The starting design was an 84-residue minibinder that lay against an archaeal nucleotidyl transferase of the AbiEii/AbiGii toxin family. All structures and binding effects described here were computed, and none should be taken as an experimental finding.

Target sequence: MLTEEEIRRIARRKNLYVGLTEKDYVLEWLLKEIYESEIKDSLIFKGGTAIKKVYFPETWRFSHDMDFTALCPDSEDINNQLQEVFDDVERKSAIKIEFKSFHETSGSIIANVQFLGPLNAKNRIRLDISLDEPVITEPVSKVMDSQYPDIGSYEAHAYSLEEILVEKIRSILQRGKSRDYYDVWVLLKVKTFDLEEIRELLIRKCQFKGIEFDSELIFNENKLNAAKGFWEVGLKDLVKELPDFDLVIDGLRRELRGL

Starting binder sequence: MKSAEEIKEEIESFTSSNIFEDLFDLAFVADHLGDSNLFEYDVAVIGKGDNYLILRSGNYKVILRLQPSGKIEVEAYEVPFVEQ

In silico complex, binder last:
Amino acid sequence: MLTEEEIRRIARRKNLYVGLTEKDYVLEWLLKEIYESEIKDSLIFKGGTAIKKVYFPETWRFSHDMDFTALCPDSEDINNQLQEVFDDVERKSAIKIEFKSFHETSGSIIANVQFLGPLNAKNRIRLDISLDEPVITEPVSKVMDSQYPDIGSYEAHAYSLEEILVEKIRSILQRGKSRDYYDVWVLLKVKTFDLEEIRELLIRKCQFKGIEFDSELIFNENKLNAAKGFWEVGLKDLVKELPDFDLVIDGLRRELRGL
Amino acid sequence: MKSAEEIKEEIESFTSSNIFEDLFDLAFVADHLGDSNLFEYDVAVIGKGDNYLILRSGNYKVILRLQPSGKIEVEAYEVPFVEQ
């Protein structure tokens, strides 16, 4: 593994907290070994960290959770295969990794992954694996070049950007998280999407979860008030220049017209 | 809308079979609550100490307090909706 000094140097270069840099380093070791393992074809990488790592590594906000959808949703097999991944990471890097906890709840695995890395202090990565989620679009396979010299290149299998966008919009309909409003706004700025395709995907994703799709609910007054109240707290450590919330929402109303 | 007591009971049910050791474990629980269907609105950490987290979501305030036994004591309150 990299030394503590190497992690601190990378953190300064990225203008990122050292603990978050170490977490990102361990996360990339996990991604590498997942996609070199027997579980590689059954875990589809998704969420904000997939956007960061696979699509926009230079410009996307910092993201440190690991989110997947399992195509083979057997939680005992997933547990066993991920423990083999942890053993492979330790063997190759000396990073110690274990499940602190592993829970199956409401069609997801929610795991607290504990590691001991270069900073010589225990820390955690959250792992979320959807067991009951459809993967509707063709997954994207990408070769990533790690910024960490001892990791090198590795492959990952990820959601399309369209499918990530759709799941974030569905999450807004469910919870209205500040981060999801921000991420959708950025995605709509950096890529042109076919809104008819997005609507069709969104209807299917909502139906699968038993959620009524109504695009007006994206802009529900209570959701917006809650997201506005947590806008700075939720995003200040992840986003370099946080835009004004009302400007983001105004932009979303324009870009999602007709959805 | 769930009552504060219902919120407390659901969190206790989620945490009842586990042993928790530190603030990282509390943060893990808070992250899960933020992604669950228990709350209709964004969940934020508005306060913390060595063995507790204070969360807000809409009309709810929740305190997660780590006990010496490794159990989490949950307090939940109805509060005015999150102000802008």
């Amino acid at each position: 593994m990299l030394t503590e000094e190497e992690i601190r140097r990378i953190a300064r270069r990225k203008n990122l907290y050292v603990g978050l840099t170490e977490k990102d380093y361990v996360l990339e070791w996990l991604l590498k070994e997942i996609y070199e393992s027997e579980i590689k074809d059954s875990l589809i990488f998704k969420g904000g960290t997939a956007i960061k790592k696979v699509y926009f590594p230079e410009t996307w906000r910092f993201s440190h959770d690991m989110d997947f959808t399992a195509l083979c949703p057997d939680s005992e097999d997933i547990n066993n295969q991920l423990q083999e991944v942890f053993d492979d990471v330790e063997r190759k890097s000396a990073i110690k990794i274990e499940f602190k906890s592993f829970h199956e709840t409401s069609g997801s695995i929610i795991a607290n992954v504990q590691f001991l890395g270069p900073l010589n202090a225990k820390n955690r990565i959250r792992l979320d694996i959807s067991l009951d989620e459809p993967v509707i679009t063709e997954p994207v396979s990408k070769v990533m070049d790690s910024q960490y010299p001892d990791i090198g290149s590795y492959e990952a299998h990820a959601y399309s950007l369209e499918e990530i966008l759709v799941e974030k919009i569905r999450s807004i309909l469910q919870r209205g998280k500040s981060r999801d409003y921000y991420d959708v706004w950025v995605l709509l700025k950096v890529k042109t999407f076919d809104l008819e395709e997005i609507r069709e995907l969104l209807i299917r994703k909502c139906q699968f979860k038993g959620i009524e799709f109504d695009s007006e609910l994206i802009f529900n007054e209570n959701k917006l008030n809650a997201a506005k109240g947590f806008w700075e707290v939720g995003l200040k450590d992840l986003v370099k220049e946080l835009p004004d919330f009302d400007l983001v929402i105004d932009g979303l109303r324009r870009e999602l017209r007709g959805l | 809308m769930k009552s504060a007591e219902e919120i407390k009971e659901e969190i206790e049910s989620f945490t009842s079979s586990n042993i928790f050791e530190d603030l990282f474990d509390l943060a893990f629980v808070a992250d899960h609550l933020g992604d669950s269907n228990l709350f209709e609105y964004d969940v934020a950490v508005i306060g913390k100490g060595d063995n507790y987290l204070i969360l807000r979501s809409g009309n709810y305030k929740v305190i997660l307090r780590l006990q010496p036994s490794g159990k989490i004591e949950v307090e939940a309150y109805e509060v005015p909706f999150v102000e802008q």

The binder's second helix crossed the target's strands. There, binder Phe28 rested on target Ile110, Ala111, Asn112 and Arg126, while nearby acidic side chains paired with target Lys100, Arg124, Arg126 and Lys177. The following loop placed binder Tyr41 and Asp42 against the target's helices. Each design below was compared with the parent sequence, meaning the best one up to that point.

The binder was changed by Gln84→Glu, and what followed was a large predicted impairment of binding. This terminal glutamine had lain against target Asn225 and Lys228. The variant could not be placed reliably, and the old contacts do not explain why an acid near a lysine fared so poorly.

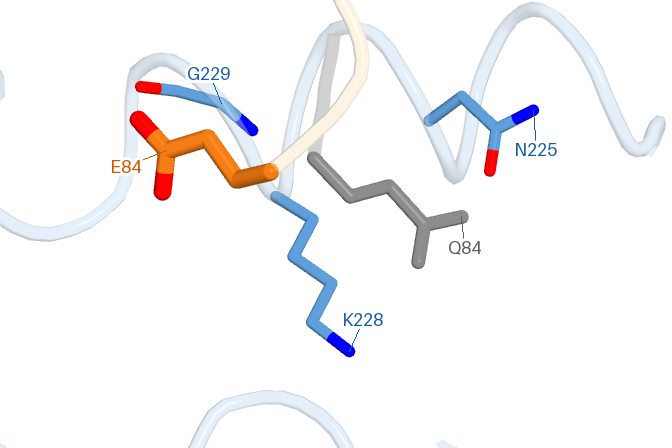
Gln84→Glu is overlaid on the parent pose near target Asn225 and Lys228, with the old side chain gray, the new one orange and target residues blue. Each close-up shows one of several predicted models, with close polar atoms joined by dashes; the text counts only contacts that most of the models share.

Taken on its own, Phe24→His appeared to disfavor predicted binding strongly. The phenylalanine, in the second helix, had leaned on target Arg124, and no dependable pose emerged without it. Histidine may have offered arginine less surface, with no negative charge to compensate.

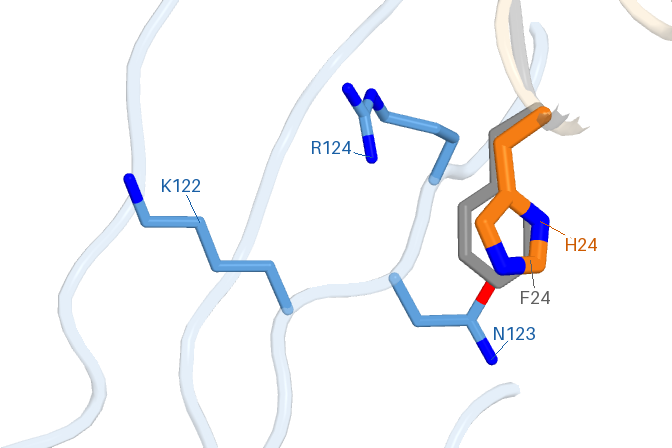
Phe24→His is overlaid on the parent pose near target Lys122, Asn123 and Arg124.

Following Phe24→Asp, the binder was predicted to bind more strongly. Aspartate kept the contact with target Arg124 and added a salt bridge, suggesting that a complementary charge could more than replace the ring. Binder Phe14 also reached target Ile110, although binder Asp25 lost its hydrogen bond to target Asn112. This substitution was carried forward.Just before that design, Asp25→Asn had been made on the starting sequence, and it was predicted to bind far more weakly. The aspartate had formed salt bridges with target Lys100 and Arg124 and a hydrogen bond with target Asn112. Asparagine has nearly the same shape, so lost charge probably explains why the variant found no reliable pose.

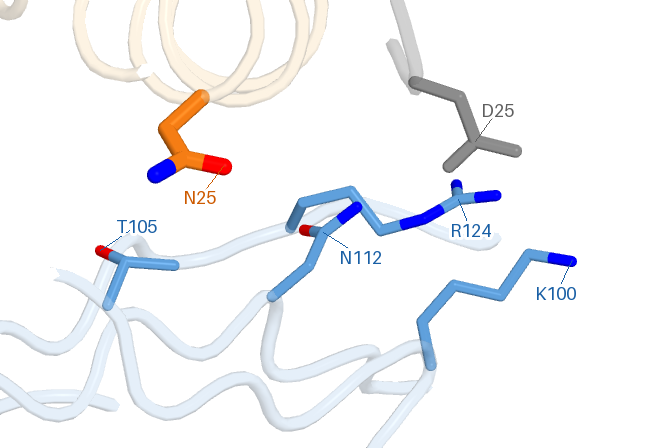
Asp25→Asn is overlaid on the parent pose near target Lys100, Asn112 and Arg124.

The new parent sequence therefore kept Asp25 alongside Phe24→Asp, setting neighboring acids against target Arg124.

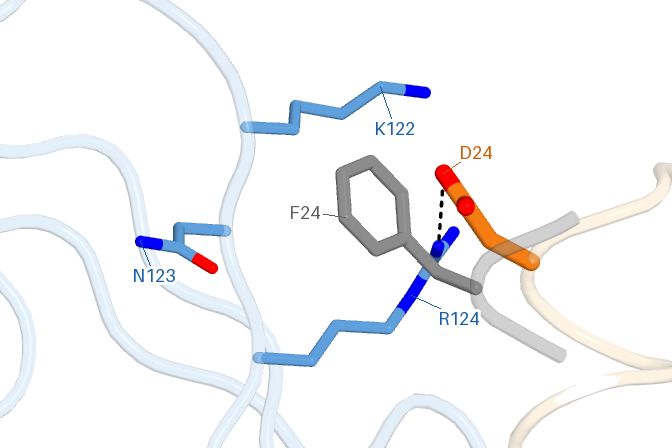
Phe24→Asp is shown with target Lys122, Asn123 and Arg124.

By itself, Asp42→Tyr appeared highly unfavorable for modelled binding. This loop aspartate had fitted against target Lys177 and Phe230 and hydrogen-bonded to both the backbone and side chain of target Ser178. The variant had no convincing pose, probably because a bulky ring could not reproduce that compact polar fit.

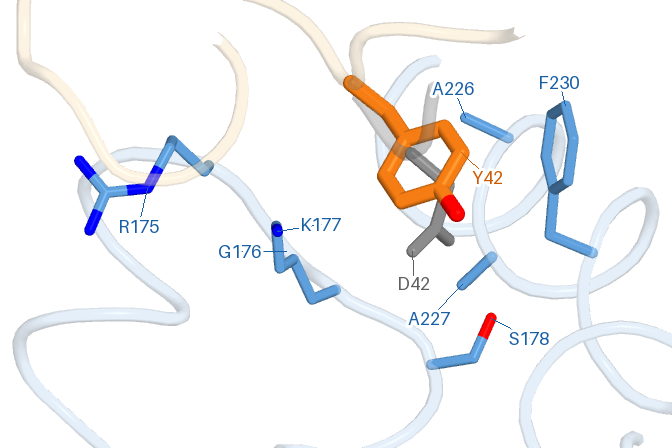
Asp42→Tyr is shown with target Lys177, Ser178 and Phe230.

After Asp22→Glu + Asp42→Ser, computed binding was much weaker, and the binder's placement became uncertain. Binder Asp22 had paired with target Arg124, and Asp42 with target Ser178. Losing the carboxylate at position 42 would fit the tyrosine result, but the longer acid at position 22 may also have contributed.

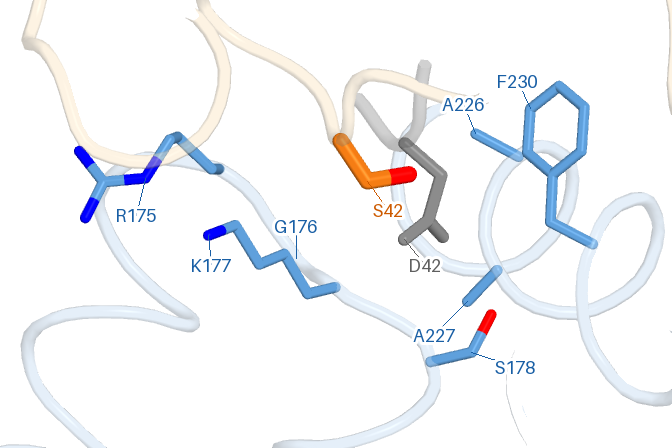
Asp42→Ser is shown with target Lys177, Ser178 and Phe230.

The binder was changed by Phe20→Tyr, and the predicted result was enhanced binding. Phenylalanine in this loop had rested on target His103, whereas tyrosine hydrogen-bonded to it, plausibly a better match for a polar ring. Binder Asn18 also gained a hydrogen bond to the backbone of target Phe102, though binder Asp24 lost its salt bridge in this model. Tyr20 joined the parent sequence.

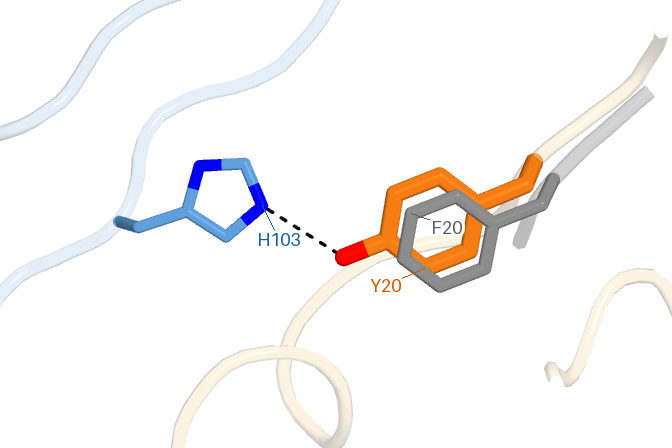
Phe20→Tyr is shown with target His103.

Taken together, Ala27→Glu + Glu83→Asn appeared to favor predicted binding. Neither original residue had made a lasting contact. Now Glu27 grazed target Arg124 and Asn83 lay against target Asn225. Salt bridges also shifted, with binder Asp22 switching to target Lys100 and binder Asp31 taking up target Arg124. Both substitutions were kept, and their contributions could not be separated.

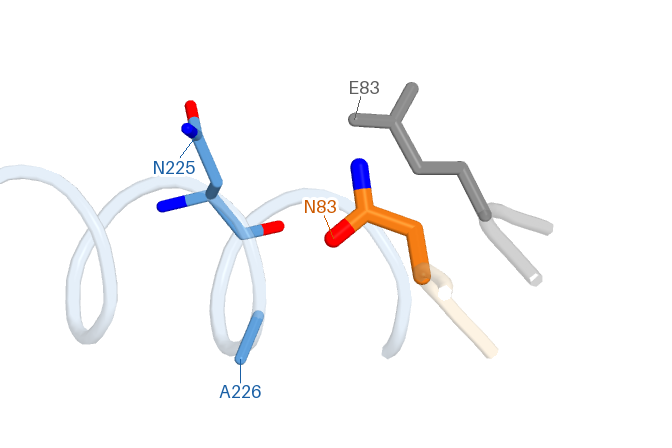
Glu83→Asn is shown with target Asn225 and Ala226.

Following His32→Leu, the binder was expected to bind much more weakly. Leucine retained this helix position's contact with target Ile110 and added target Arg126, but binder Phe14, Asn18 and Tyr20 lost contacts with target Ile110 or His103. The local gain may have come at the cost of the neighboring patch.

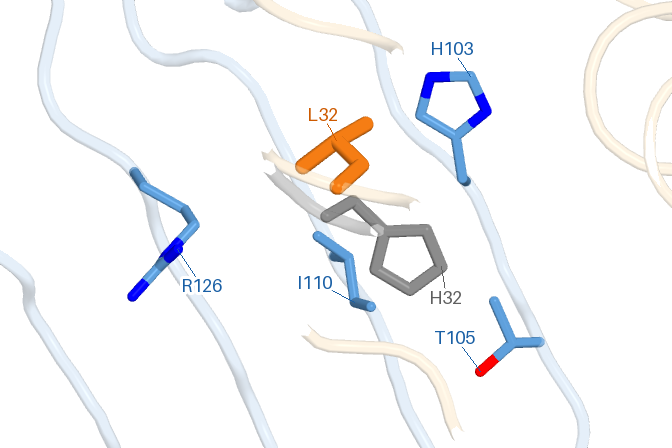
His32→Leu is shown with target His103, Ile110 and Arg126.

Changing the binder by Gly34→Asn had essentially no net effect on predicted binding. The hydrogen bond to target Lys177 survived, presumably because it used the binder's backbone and needed no particular side chain. The parent sequence was retained.

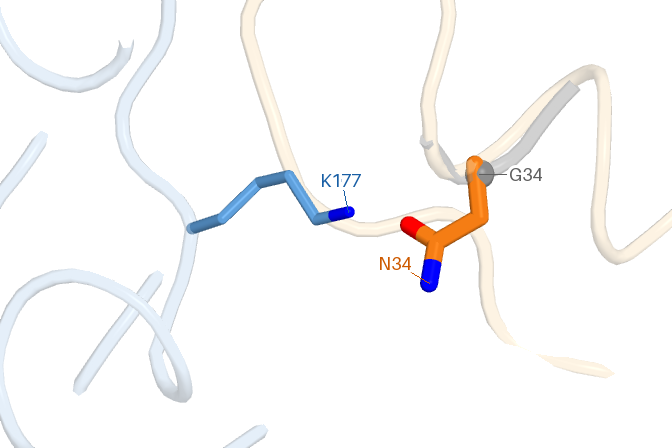
Gly34→Asn is shown with target Lys177.

On its own, Asp31→Arg appeared binding-neutral in the prediction and was not kept. This helix position traded a salt bridge with target Arg124 for one with target Asp65, while approaching the like-charged target Arg126. Binder Asp22 and Asp25 paired with target Arg124 instead, which may have balanced the exchange.

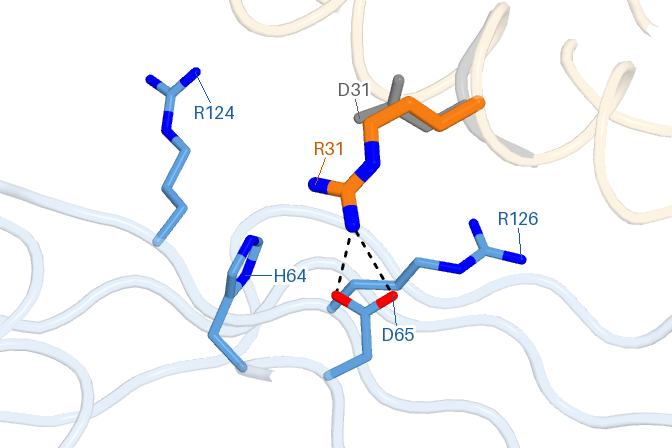
Asp31→Arg is shown with target Asp65, Arg124 and Arg126.

After Gly34→Gln, the binder was predicted to bind about as strongly as before. Glutamine only brushed target Lys177 and Phe230, and the backbone hydrogen bond disappeared, suggesting that even this bond was dispensable. Glycine stayed.

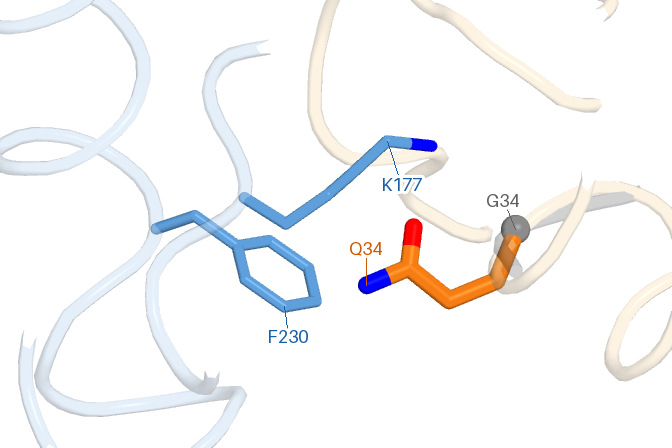
Gly34→Gln is shown with target Lys177 and Phe230.

The substitution Tyr20→Asn brought a large impairment of modelled binding. The hydrogen bond to target His103 vanished without replacement, and binder Asn18 lost contacts with target Phe102 and His103. Since phenylalanine and tyrosine had both reached the histidine, asparagine was probably too short.

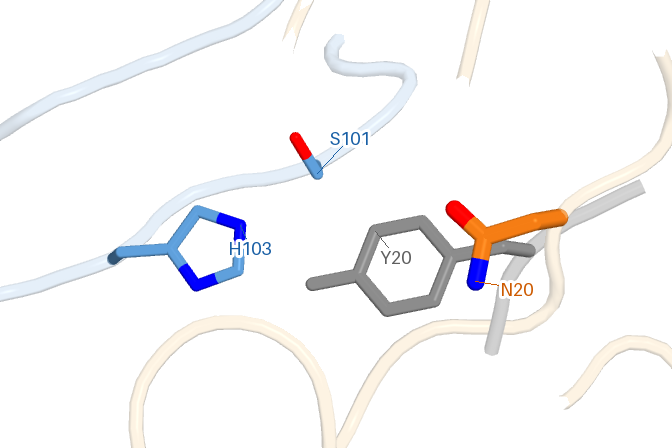
Tyr20→Asn is shown with target Ser101 and His103.

Taken alone, Phe81→Ile appeared neutral for computed binding and was not adopted. The ring, near the binder's tail, had only skimmed target Asn222 and Ala226, so little seemed lost when isoleucine made no persistent contact.

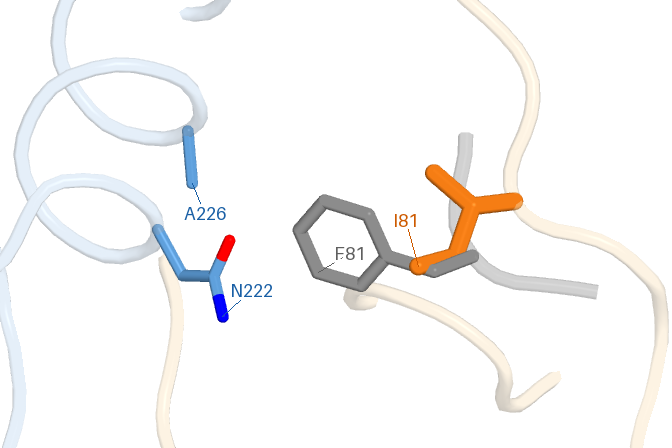
Phe81→Ile is shown with target Asn222 and Ala226.

Following Phe39→Trp + Val43→Ile, predicted binding was far weaker. These loop positions kept their marginal contacts with target Arg175 and Phe230, respectively. However, binder Glu40 lost its backbone hydrogen bond to target Gly176, and binder Tyr41 left target Asn222. Extra bulk at either position may have distorted the loop.

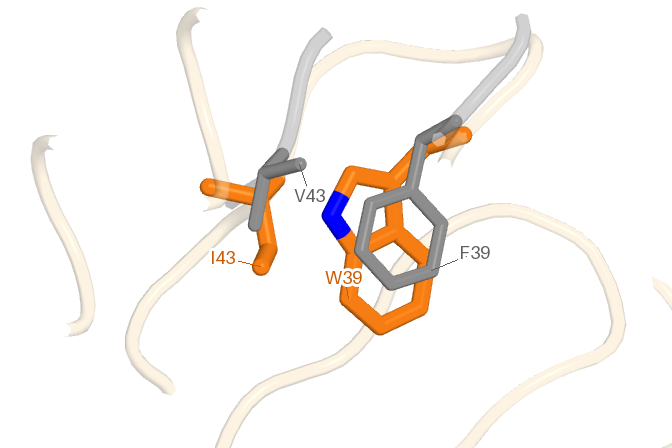
Phe39→Trp + Val43→Ile is shown with no target residue close enough to draw.

The binder was changed by Phe14→Leu, and predicted binding was impaired. From the first helix, phenylalanine had spanned target His103, Thr105 and Ile110, of which leucine reached only Thr105. Binder Asn18 and Tyr20 also lost hydrogen bonds, suggesting that the broad ring helped seat this whole patch.

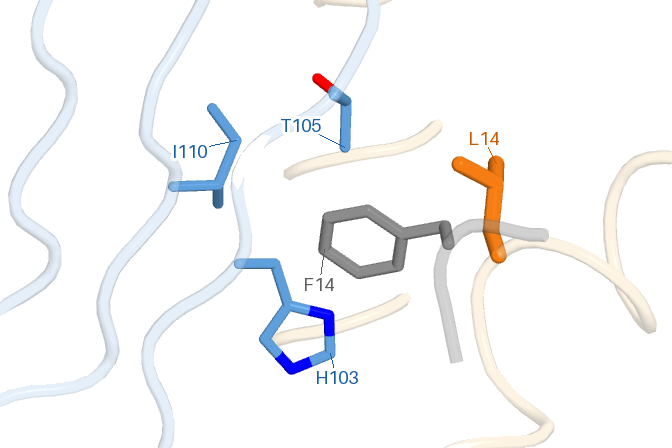
Phe14→Leu is shown with target His103, Thr105 and Ile110.

As a pair, Phe28→Tyr + Glu40→Asp appeared to disfavor modelled binding strongly. Tyrosine hydrogen-bonded to target Ser101 and Asn112 but gave up phenylalanine's contacts with target His103, Ile110, Ala111 and Arg126. Binder Asp40 preserved the backbone bond to target Gly176. Lost ring packing is a plausible cause, although neither substitution was tested alone.

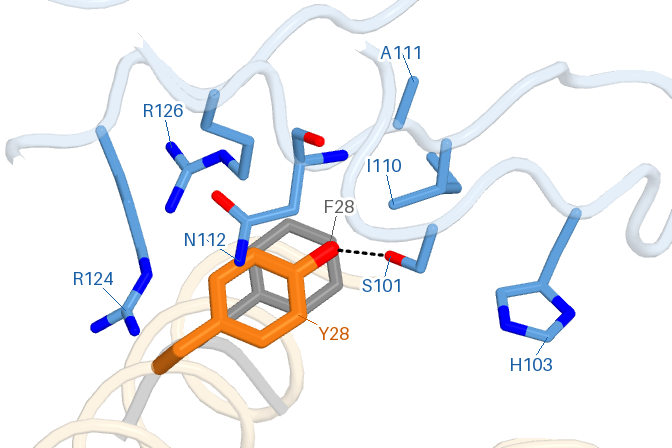
Phe28→Tyr is shown with target Ser101, His103, Ile110, Asn112 and Arg126.

The best design overall carried Phe20→Tyr + Phe24→Asp + Ala27→Glu + Glu83→Asn. It was predicted to bind far better than the starting design, with a confidently modelled interface in which binder Asp24 again formed a salt bridge with target Arg124.

Final binder sequence: MKSAEEIKEEIESFTSSNIYEDLDDLEFVADHLGDSNLFEYDVAVIGKGDNYLILRSGNYKVILRLQPSGKIEVEAYEVPFVNQ

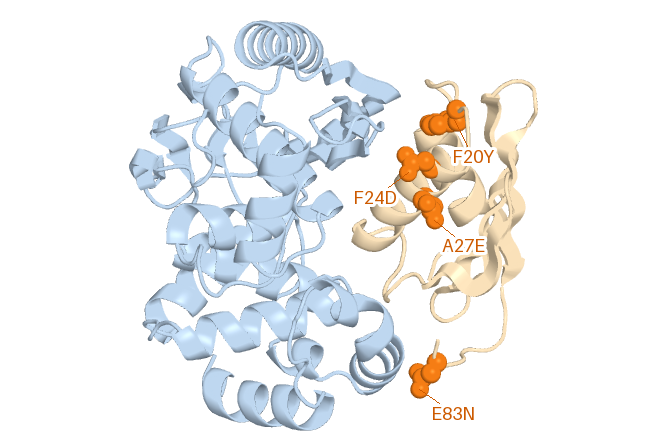
The final complex shows the target in pale blue and the binder in pale orange, with side chains that differ from the start as orange spheres.

Against this target, the predictions favor aromatic side chains over the strand surface around target His103 and Ile110: phenylalanine at binder position 14, tyrosine at 20 and probably phenylalanine at 28, with histidine retained at 32. They favor aspartates at binder positions 24 and 25, facing target Arg124 and Lys100, and at 42, hydrogen-bonded to target Ser178. Binder Glu27 and Asn83 are supported only as a pair, while positions 31, 34 and 81 tolerated the substitutions tried. The predictions argue against neutralizing binder Asp25, replacing Asp42, shrinking the rings at 14 or 20, or enlarging 39 and 43 together, and against histidine at 24, leucine at 32 or glutamate at 84.